# Mutating an antibody Fv against an Ig-like domain-containing protein

The target is an Ig-like domain-containing protein from Cucujiformia.

Target sequence: MEESYFDIIDIQAQAEIQGAPELYIRAGSLLRLVCTLKHSTEPPAFVFWFHEQRMINYDQGISVVESRSSSILHLQDADKSHNGNYTCSPSNAVPASINVHVLNATADLKSISS

Starting Fv, numbered sequentially along each chain: VH: QVQLQESGAEVMKPGASVKISCKATGYDILLYHTEWMKQRPGGGLEYIGEIDAYDGDTYYNEKFKGKATFTADTSSNTAYMQLSSLTSEDSAVYYCARFDVKGSYWGQGTTLTVSS VL: DIELTQSPATLSVTPGDSVSLSCRASQSVYIKLHWYQQKSHEPPRLLIKYISQLASGIPSRFSGSGSGTDFTLSINSVETEDFGMYFCGQMYRSPYTFGGGTKLEIK

The predicted pose of the binder on its target:
């Protein structure tokens, strides 16, 4: 079996979201997603955030804050409409995704633990 | 309405320290970085750095490391910058601001005069 | 640090003239180049964000253009309220940096 013939070509920059692949939060709390880059020394020119397949960077109630090598999405008062897949897509890296689960009540929490 | 209100003008002696406050209204400082700038007479703006009030993470421009220290108090929705070991080179107007994709919002500025 | 070089340092004009102000970056800042106006004893005011987007409430006589390292702020038919200082600023790489400014003054 041939060893990694292309090991020396490159290592692609890759986005990561803290807590992937799944995040559970209580309804009414802060949704905070932190996206960082691996294998890159350059900041991205831009970072797009998607909920499902719709860009949310400019949505009312959404704050996107850029730090040195990270992009941070904030959303207060999360509810079940905020469930689903979130994608961080930097201009210079492979995107990353996370599935968010907003739990409304004690019954929801019990069903997860049982 | 987003507004940043800074503390009043200060006259200080060399070697002292000063703490400038920046109170935000119309938004929660937990959700945005607070940025700090210096402007000397003659108009040049210098970026000092920023603080993330969520976890207290800070970035300082190398020129201001050891000079400036940022803190934030989310319960009062106020960010602070302390300047230590003051010299005449620290005489300037200091701004706090919020920068984001939707716009920029600046405090009214705090004039610091350091004289012997 | 990314250096922003503005020219000219001073621009003397008569109201009604059209002018262009230059900002050059020492390396690419992509689209993260913004323009500010500052009048005496006031904080900076955002005019143009992301090279060419007018900020809220800014008159259409202001426009921005450029790419990468070379940027231009244009004022079509200068009005008396336009006199003051103009700065470019980059928010691509920390530390954020600002140009030295162009003073627009009455001739």
């Amino acid at each position: 079996m041939e060893e990694s013939y292309f090991d020396i070509i490159d290592i692609q920059a890759q986005a990561e979201i803290q807590g992937a692949p799944e995040l559970y939060i209580r309804a009414g709390s802060l949704l905070r997603l932190v996206c960082t880059l691996k294998h890159s020394t350059e900041p991205p020119a831009f970072v797009f955030w998607f909920h499902e397949q719709r860009m949310i960077n400019y949505d009312q109630g959404i704050s996107v804050v850029e730090s040195r090598s990270s992009s941070i999405l904030h959303l207060q008062d999360a509810d079940k409409s905020h469930n689903g897949n979130y994608t961080c897509s930097p201009s210079n890296a492979v995107p990353a995704s996370i599935n968010v689960h907003v739990l409304n009540a004690t019954a929801d929490l019990k069903s997860i633990s049982s | 309405q987003v507004q940043l209100q800074e503390s009043g003008a200060e006259v200080m002696k060399p070697g002292a320290s000063v703490k400038i406050s920046c109170k935000a209204t119309g938004y929660d400082i937990l959700l945005y970085h607070t940025e700090w700038m210096k402007q000397r007479p003659g108009g040049g703006l210098e970026y000092i750095g920023e603080i993330d009030a969520y976890d207290g993470d800070t970035y300082y421009n190398e020129k201001f490391k050891g000079k400036a220290t940022f803190t934030a108090d989310t319960s009062s929705n106020t960010a602070y910058m302390q300047l230590s070991s003051l010299t005449s080179e620290d005489s300037a107007v200091y701004y706090c601001a919020r920068f984001d994709v939707k716009g920029s919002y600046w405090g009214q500025g705090t004039t610091l005069t350091v004289s012997s | 640090d990314i250096e922003l070089t503005q020219s000219p340092a001073t621009l003397s004009v008569t109201p009604g003239d059209s002018v262009s102000l230059s900002c050059r970056a020492s390396q690419s800042v992509y689209i993260k180049l913004h323009w500010y106006q500052q009048k005496s004893h006031e904080p900076p005011r955002l005019l143009i964000k992301y090279i060419s987007q007018l900020a809220s409430g800014i008159p259409s006589r202001f426009s921005g253009s450029g790419s990468g390292t070379d940027f231009t702020l244009s004022i079509n038919s200068v009005e008396t309220e336009d006199f003051g200082m103009y700065f470019c600023g980059q928010m691509y790489r920390s530390p954020y940096t600002f140009g030295g400014g162009t003073k627009l003054e009455i001739k």

All structures and binding effects described here are predicted by computation, and none has been measured in a laboratory.

Design 1. Heavy-chain Y32→N / light-chain R93→L replaces a tyrosine resting on target S63 and an arginine that forms a salt bridge with target E42 and lies against P43. The modelled interaction gets much weaker. The asparagine touches target V65, and the leucine keeps P43 but loses the salt bridge. Either the missing ring or the missing charge could be responsible.

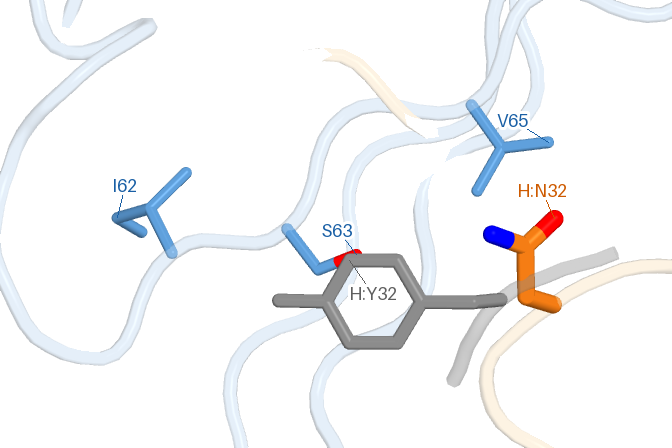
Heavy-chain Y32→N, with the old side chain gray, the new one orange and target I62, S63 and V65 blue. Only one of the repeated predictions is pictured each time, with dashes for its possible hydrogen bonds; some don't hold up in repeat predictions, and the text doesn't count them.

Design 2. Heavy-chain D57→E / Y59→T changes two partners of target R68, the first paired with its charge and the second packed against it. The predicted effect is negative. Neither new residue holds a steady contact, which suggests that keeping a negative charge is not enough to engage R68 here.

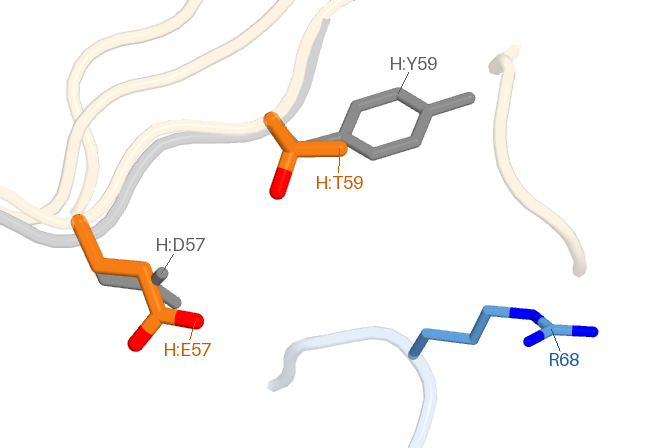
Heavy-chain D57→E / Y59→T beside target R68.

Design 3. Light-chain Y30→S removes a ring that lies against target A45. The design comes out ahead in the prediction and becomes the parent sequence, on which further mutations are made. Serine only grazes A45, so the contacts do not explain the gain.

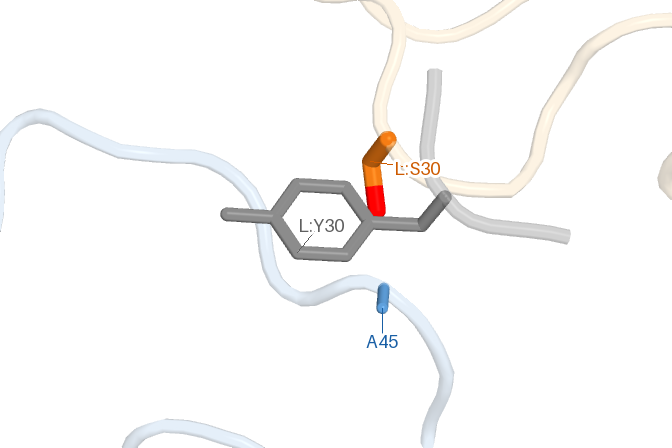
Light-chain Y30→S beside target A45.

Design 4. Heavy-chain D57→W exchanges an aspartate, salt-bridged to target R68, for a large aromatic residue. Predicted binding is about unchanged, and the parent sequence stays. Tryptophan lies against R68, which also gains a salt bridge from heavy-chain D52 and contact with heavy-chain H33. That histidine adds a hydrogen bond to target S67. These gains may offset the lost charge pair.

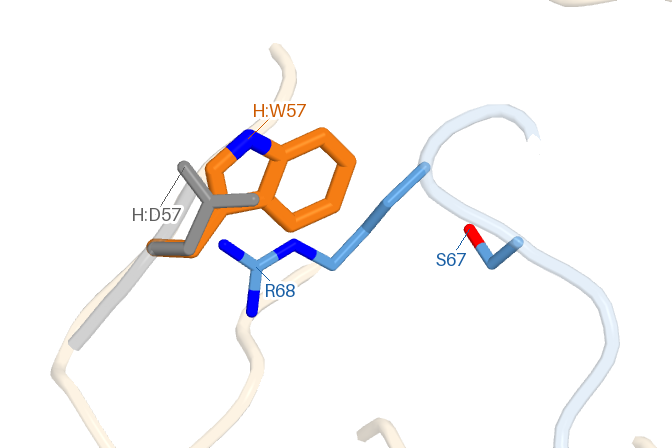
Heavy-chain D57→W with target S67 and R68.

Design 5. Heavy-chain L31→Y / light-chain Y92→A alters both chains. The leucine makes backbone hydrogen bonds to target S63 and H74 and touches H74 and Q76. The tyrosine hydrogen-bonds to target E42 and the backbone of P43, and rests on that proline. The pair is expected to hurt badly. No reliable binding pose emerges, so crowding by the new ring cannot be distinguished from loss of the old one.

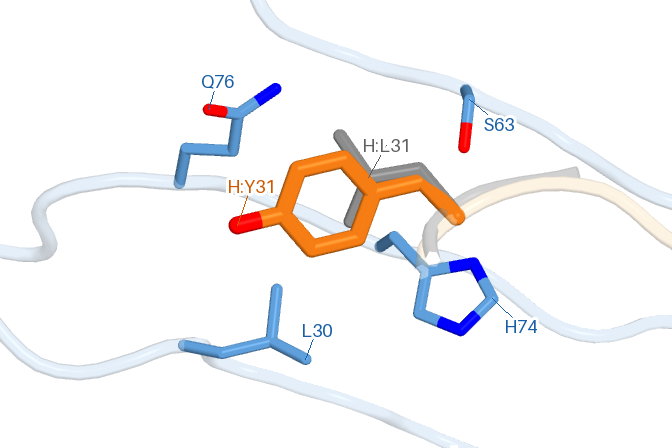
Heavy-chain L31→Y among target L30, S63, H74 and Q76.

Design 6. Heavy-chain D52→S replaces an aspartate that forms a salt bridge with target R32. In the prediction it scores below the parent sequence. Serine finds no lasting contact, probably because it lacks both the charge and the reach to engage the arginine.

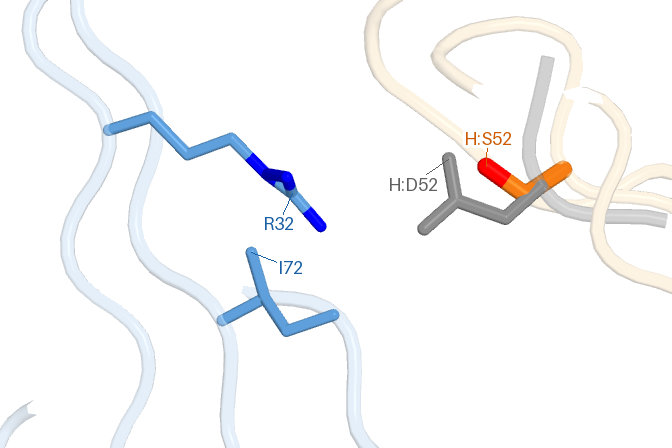
Heavy-chain D52→S near target R32 and I72.

Design 7. Heavy-chain L31→V / Y54→E shortens the leucine beside target S63, H74 and Q76 and replaces a ring lying on target L30 and R32. The predicted effect is strongly negative, and the Fv cannot be placed with confidence. Glutamate might seem a natural partner for R32, but it is probably a poor substitute for a ring covering the nonpolar L30. This design alone cannot separate the two mutations.

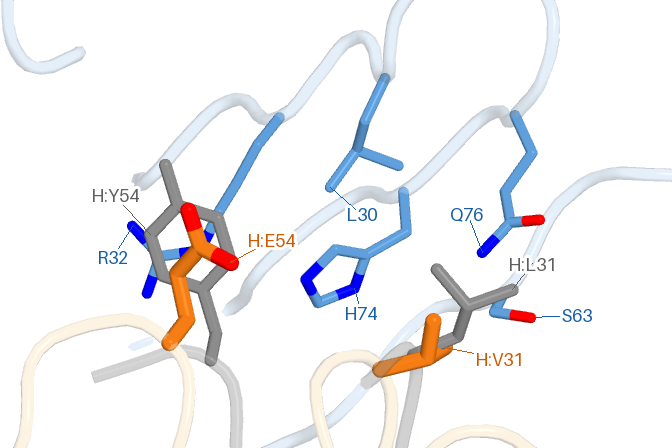
Heavy-chain L31→V / Y54→E with target L30, R32, S63, H74 and Q76.

Design 8. Heavy-chain Y32→S / H33→I changes neighbours that touch target S63 and V65, respectively. The design comes out far behind in the prediction. Isoleucine contacts V65 and S67, but serine only brushes V65 and H74. Nearby, heavy-chain D28 and L31 lose their hydrogen bonds to target Q76 and S63, and target L30 now meets heavy-chain L31 instead of Y54. One or both of the original rings may help position this loop.

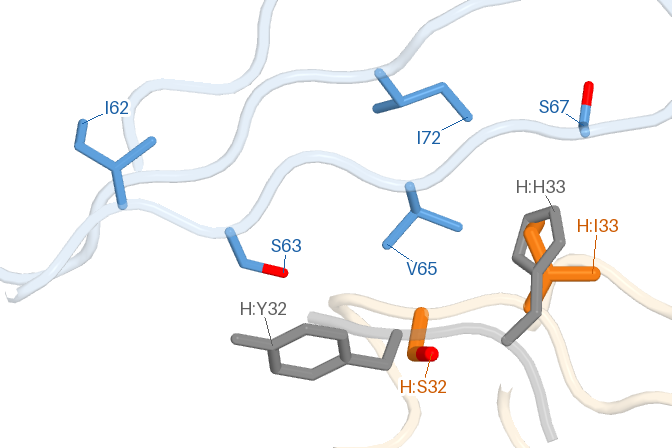
Heavy-chain Y32→S / H33→I facing target S63, V65 and S67.

Design 9. Heavy-chain L31→I moves the side-chain branch of the residue that touches target H74 and Q76 and has backbone hydrogen bonds to S63 and H74. The predicted effect is neutral, and leucine stays. Isoleucine keeps the packing without those bonds. Heavy-chain Y32 gains a hydrogen bond to S63, while heavy-chain D28, V101 and K102 lose links to target Q76, Y58 and I62. The contacts do not show why these losses cost so little.

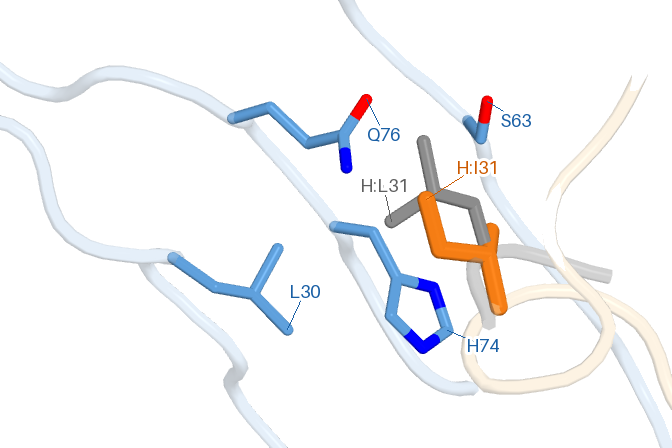
Heavy-chain L31→I among target L30, S63, H74 and Q76.

Design 10. Heavy-chain L31→V / light-chain K32→R changes the same leucine and a lysine that, in the current parent sequence, only skims target P44, A45 and E66. The modelled interaction gets stronger, and both mutations are carried forward. Valine touches target S63, H74 and Q76 and keeps the backbone bond to S63. Arginine lies along E66, forms a salt bridge with it and hydrogen-bonds to the A45 backbone. Heavy-chain V101 and light-chain Y50 also reach target F46. Arginine's ability to bond with several partners is a plausible cause, though valine may contribute.

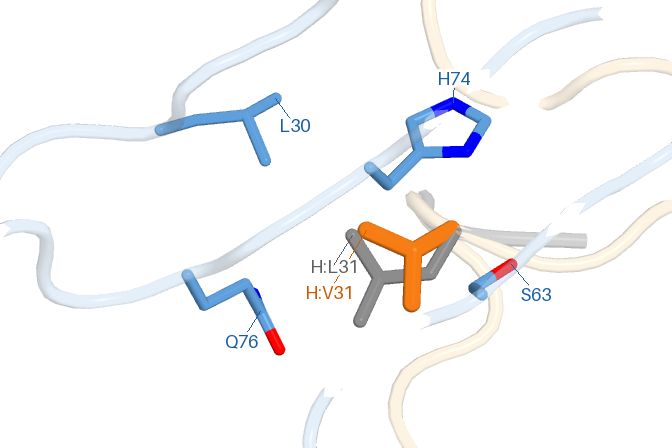
Heavy-chain L31→V with target L30, S63, H74 and Q76.

Design 11. Heavy-chain D28→S / light-chain R32→K replaces an aspartate hydrogen-bonded to target Q76 and the arginine that links target A45 and E66. This combination is expected to hurt. Both new residues make only glancing contact, heavy-chain V31 lets go of target S63, and heavy-chain V101 leaves target F46. A new bond from heavy-chain Y32 to S63 apparently fails to compensate.

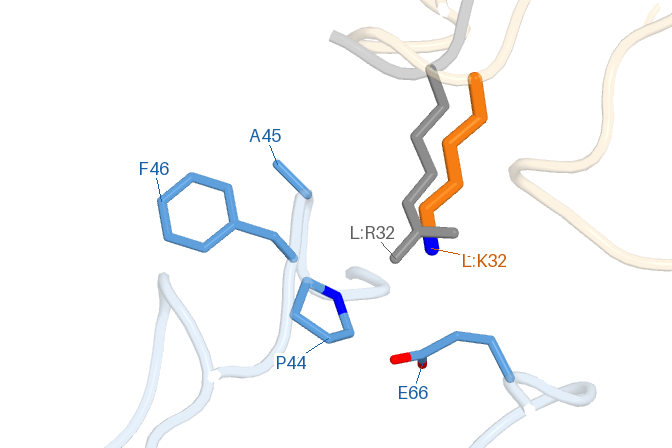
Light-chain R32→K near target P44, A45, F46 and E66.

Design 12. Heavy-chain Y54→T / light-chain Y50→Q removes two rings, the first on target L30 and R32 and the second on target F46. The design scores far below the parent sequence in the prediction and has no dependable pose. Together with design 7, whose valine has since been tolerated, this suggests that heavy-chain Y54 matters, although it is never mutated alone in these designs.

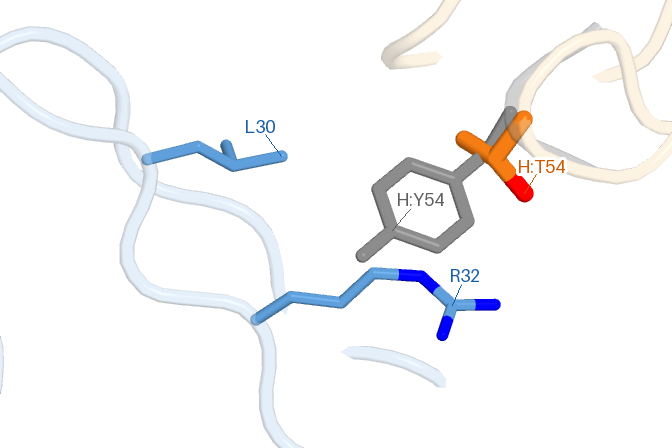
Heavy-chain Y54→T laid onto the parent sequence's pose, beside target L30 and R32.

Design 13. Heavy-chain E50→Y / light-chain Y92→L replaces a glutamate that hardly reaches target E66 and the tyrosine bonded to target E42 and P43. The design comes out about level in the prediction and is not kept. The new tyrosine rests on target S67, while leucine stays against P43 without the hydrogen bonds, and light-chain I31 loses target A45. Either those contacts matter little or the new ring makes up for them.

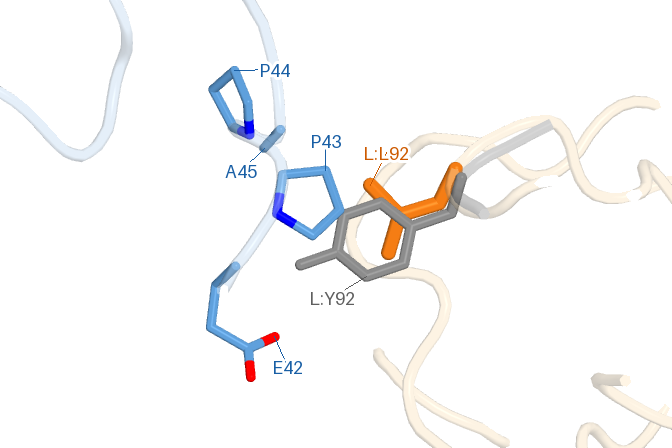
Light-chain Y92→L beside target E42, P43, P44 and A45.

Design 14. Heavy-chain Y32→D puts an acid in place of the ring that now covers target S63 and V65. The modelled interaction gets much weaker. Yet aspartate hydrogen-bonds to S63 and touches V65, and heavy-chain E50 gains a salt bridge to target R68. Since asparagine and serine also appear here in designs with large predicted losses, the likely common cause is the missing aromatic bulk.

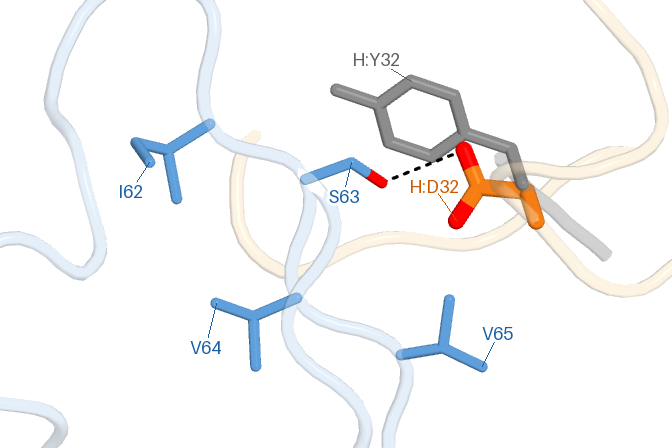
Heavy-chain Y32→D against target I62, S63, V64 and V65.

Design 15. Heavy-chain K102→I / light-chain I31→M changes a lysine that lies on target Y58 and hydrogen-bonds to the backbone of D59 and I62, along with an isoleucine touching target A45. The predicted effect is strongly negative, leaving the pose uncertain. An isoleucine side chain cannot donate hydrogen bonds to backbone carbonyls, which may explain the loss, but the methionine could share the blame.

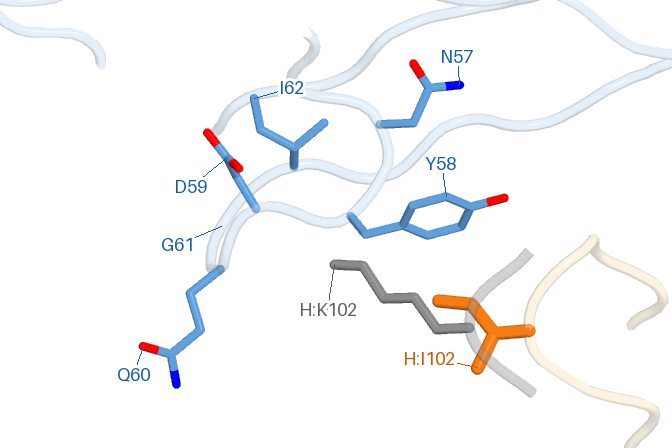
Heavy-chain K102→I by the target loop from N57 to I62.

Design 16. Light-chain R32→E reverses the charge of the residue bonded to target E66 and the A45 backbone. It is expected to hurt greatly, and no trustworthy pose results. Repulsion from E66 is the likely reason, since the positively charged lysine and arginine can each pair with that glutamate.

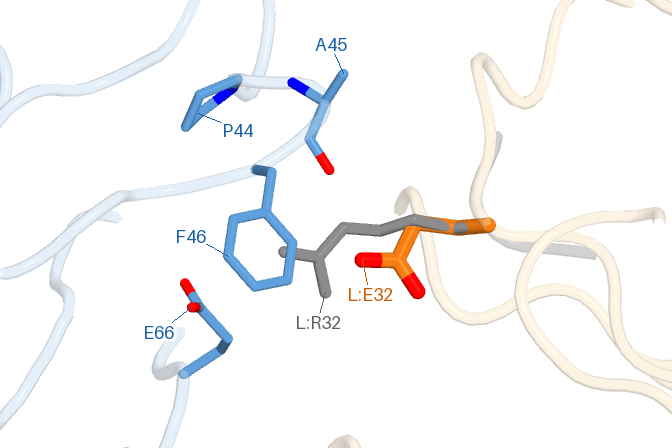
Light-chain R32→E laid onto the parent sequence's pose, near target P44, A45, F46 and E66.

Design 17. Heavy-chain V101→Y / light-chain Y92→I replaces a valine touching target F46 and Y58 and the tyrosine bonded to target E42 and P43. The modelled interaction is about as strong as before, so the parent sequence stands. The new tyrosine contacts target N57, Y58 and V64 and hydrogen-bonds to the backbone of N57 and V64. Isoleucine keeps only the P43 packing, heavy-chain K102 loses its bond to target D59, and light-chain Y50 leaves F46. Gains and losses may cancel.

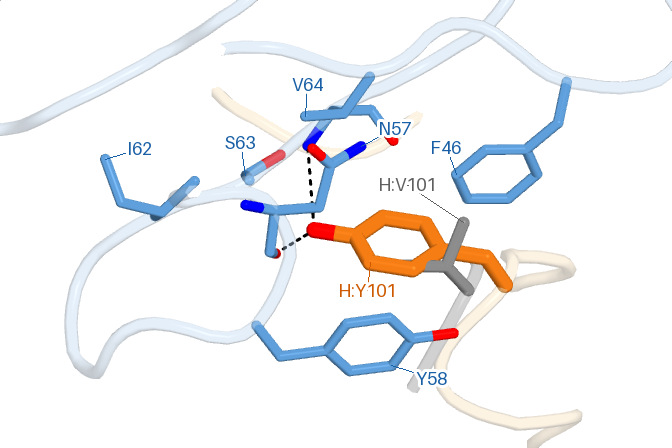
Heavy-chain V101→Y among target F46, N57, Y58 and V64.

Design 18. Heavy-chain D57→W / V101→N changes an aspartate that by now has no stable contact and the valine on target F46 and Y58. The design scores above the parent sequence in the prediction, and both mutations are kept. Tryptophan lies against target R68, while asparagine touches Y58 and hydrogen-bonds to the target N57 backbone. Heavy-chain H33 shifts its packing from target S67 to R68, and both it and heavy-chain E50 hydrogen-bond to S67. Light-chain R32 loses its salt bridge to target E66, and light-chain Y50 loses F46. Tryptophan was neutral in design 4 but now displaces no salt bridge at its own position, so either mutation could supply the gain.

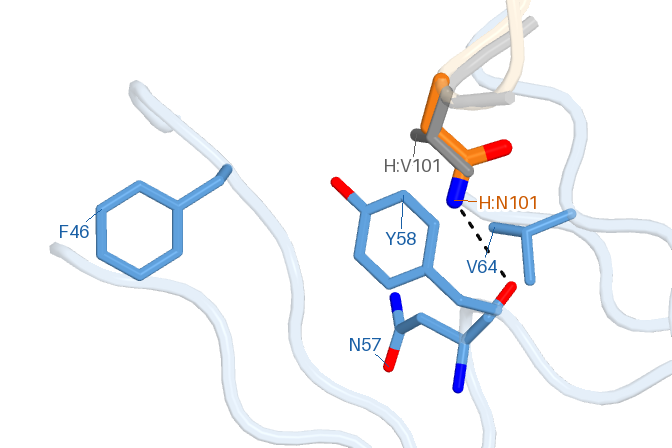
Heavy-chain V101→N with target F46, N57, Y58 and V64.

Design 18 is the best overall and comes out far ahead of the starting Fv in the prediction, with a confidently modelled interface. It carries heavy-chain L31→V / D57→W / V101→N and light-chain Y30→S / K32→R.

Final sequence: VH: QVQLQESGAEVMKPGASVKISCKATGYDILVYHTEWMKQRPGGGLEYIGEIDAYDGWTYYNEKFKGKATFTADTSSNTAYMQLSSLTSEDSAVYYCARFDNKGSYWGQGTTLTVSS VL: DIELTQSPATLSVTPGDSVSLSCRASQSVSIRLHWYQQKSHEPPRLLIKYISQLASGIPSRFSGSGSGTDFTLSINSVETEDFGMYFCGQMYRSPYTFGGGTKLEIK

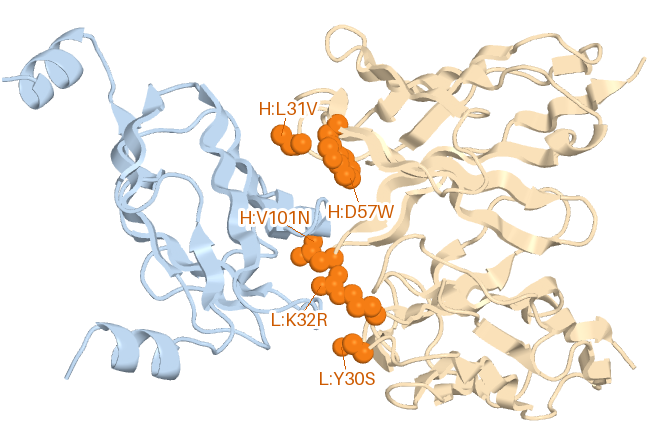
The whole final complex, with the target pale blue, the Fv pale orange and the side chains that differ from the start as orange spheres.

Along the target's strands, the predictions favor an aromatic ring at heavy-chain 32, over target S63, and probably another at heavy-chain 54, over target L30 and R32. Heavy-chain 31 accepts leucine, isoleucine or valine against target H74 and Q76. Target arginines R32 and R68 suit an acid at heavy-chain 52, and R68 also accommodates tryptophan at heavy-chain 57.

At the target's loops, the favored designs offer hydrogen-bond donors to exposed backbone through light-chain R32 and heavy-chain N101 and K102, and they keep light-chain R93 opposite target E42. Much of that evidence comes from paired mutations. Serine is preferred to tyrosine at light-chain 30, while light-chain 92 appears to tolerate sizeable nonpolar residues against target P43.

The predictions argue against an acid at light-chain 32, small polar residues at heavy-chain 32 and probably 54, and loss of the charge at heavy-chain 52. They also caution against judging a mutation by its new bonds alone, since these may not repay the loss of a well-placed ring.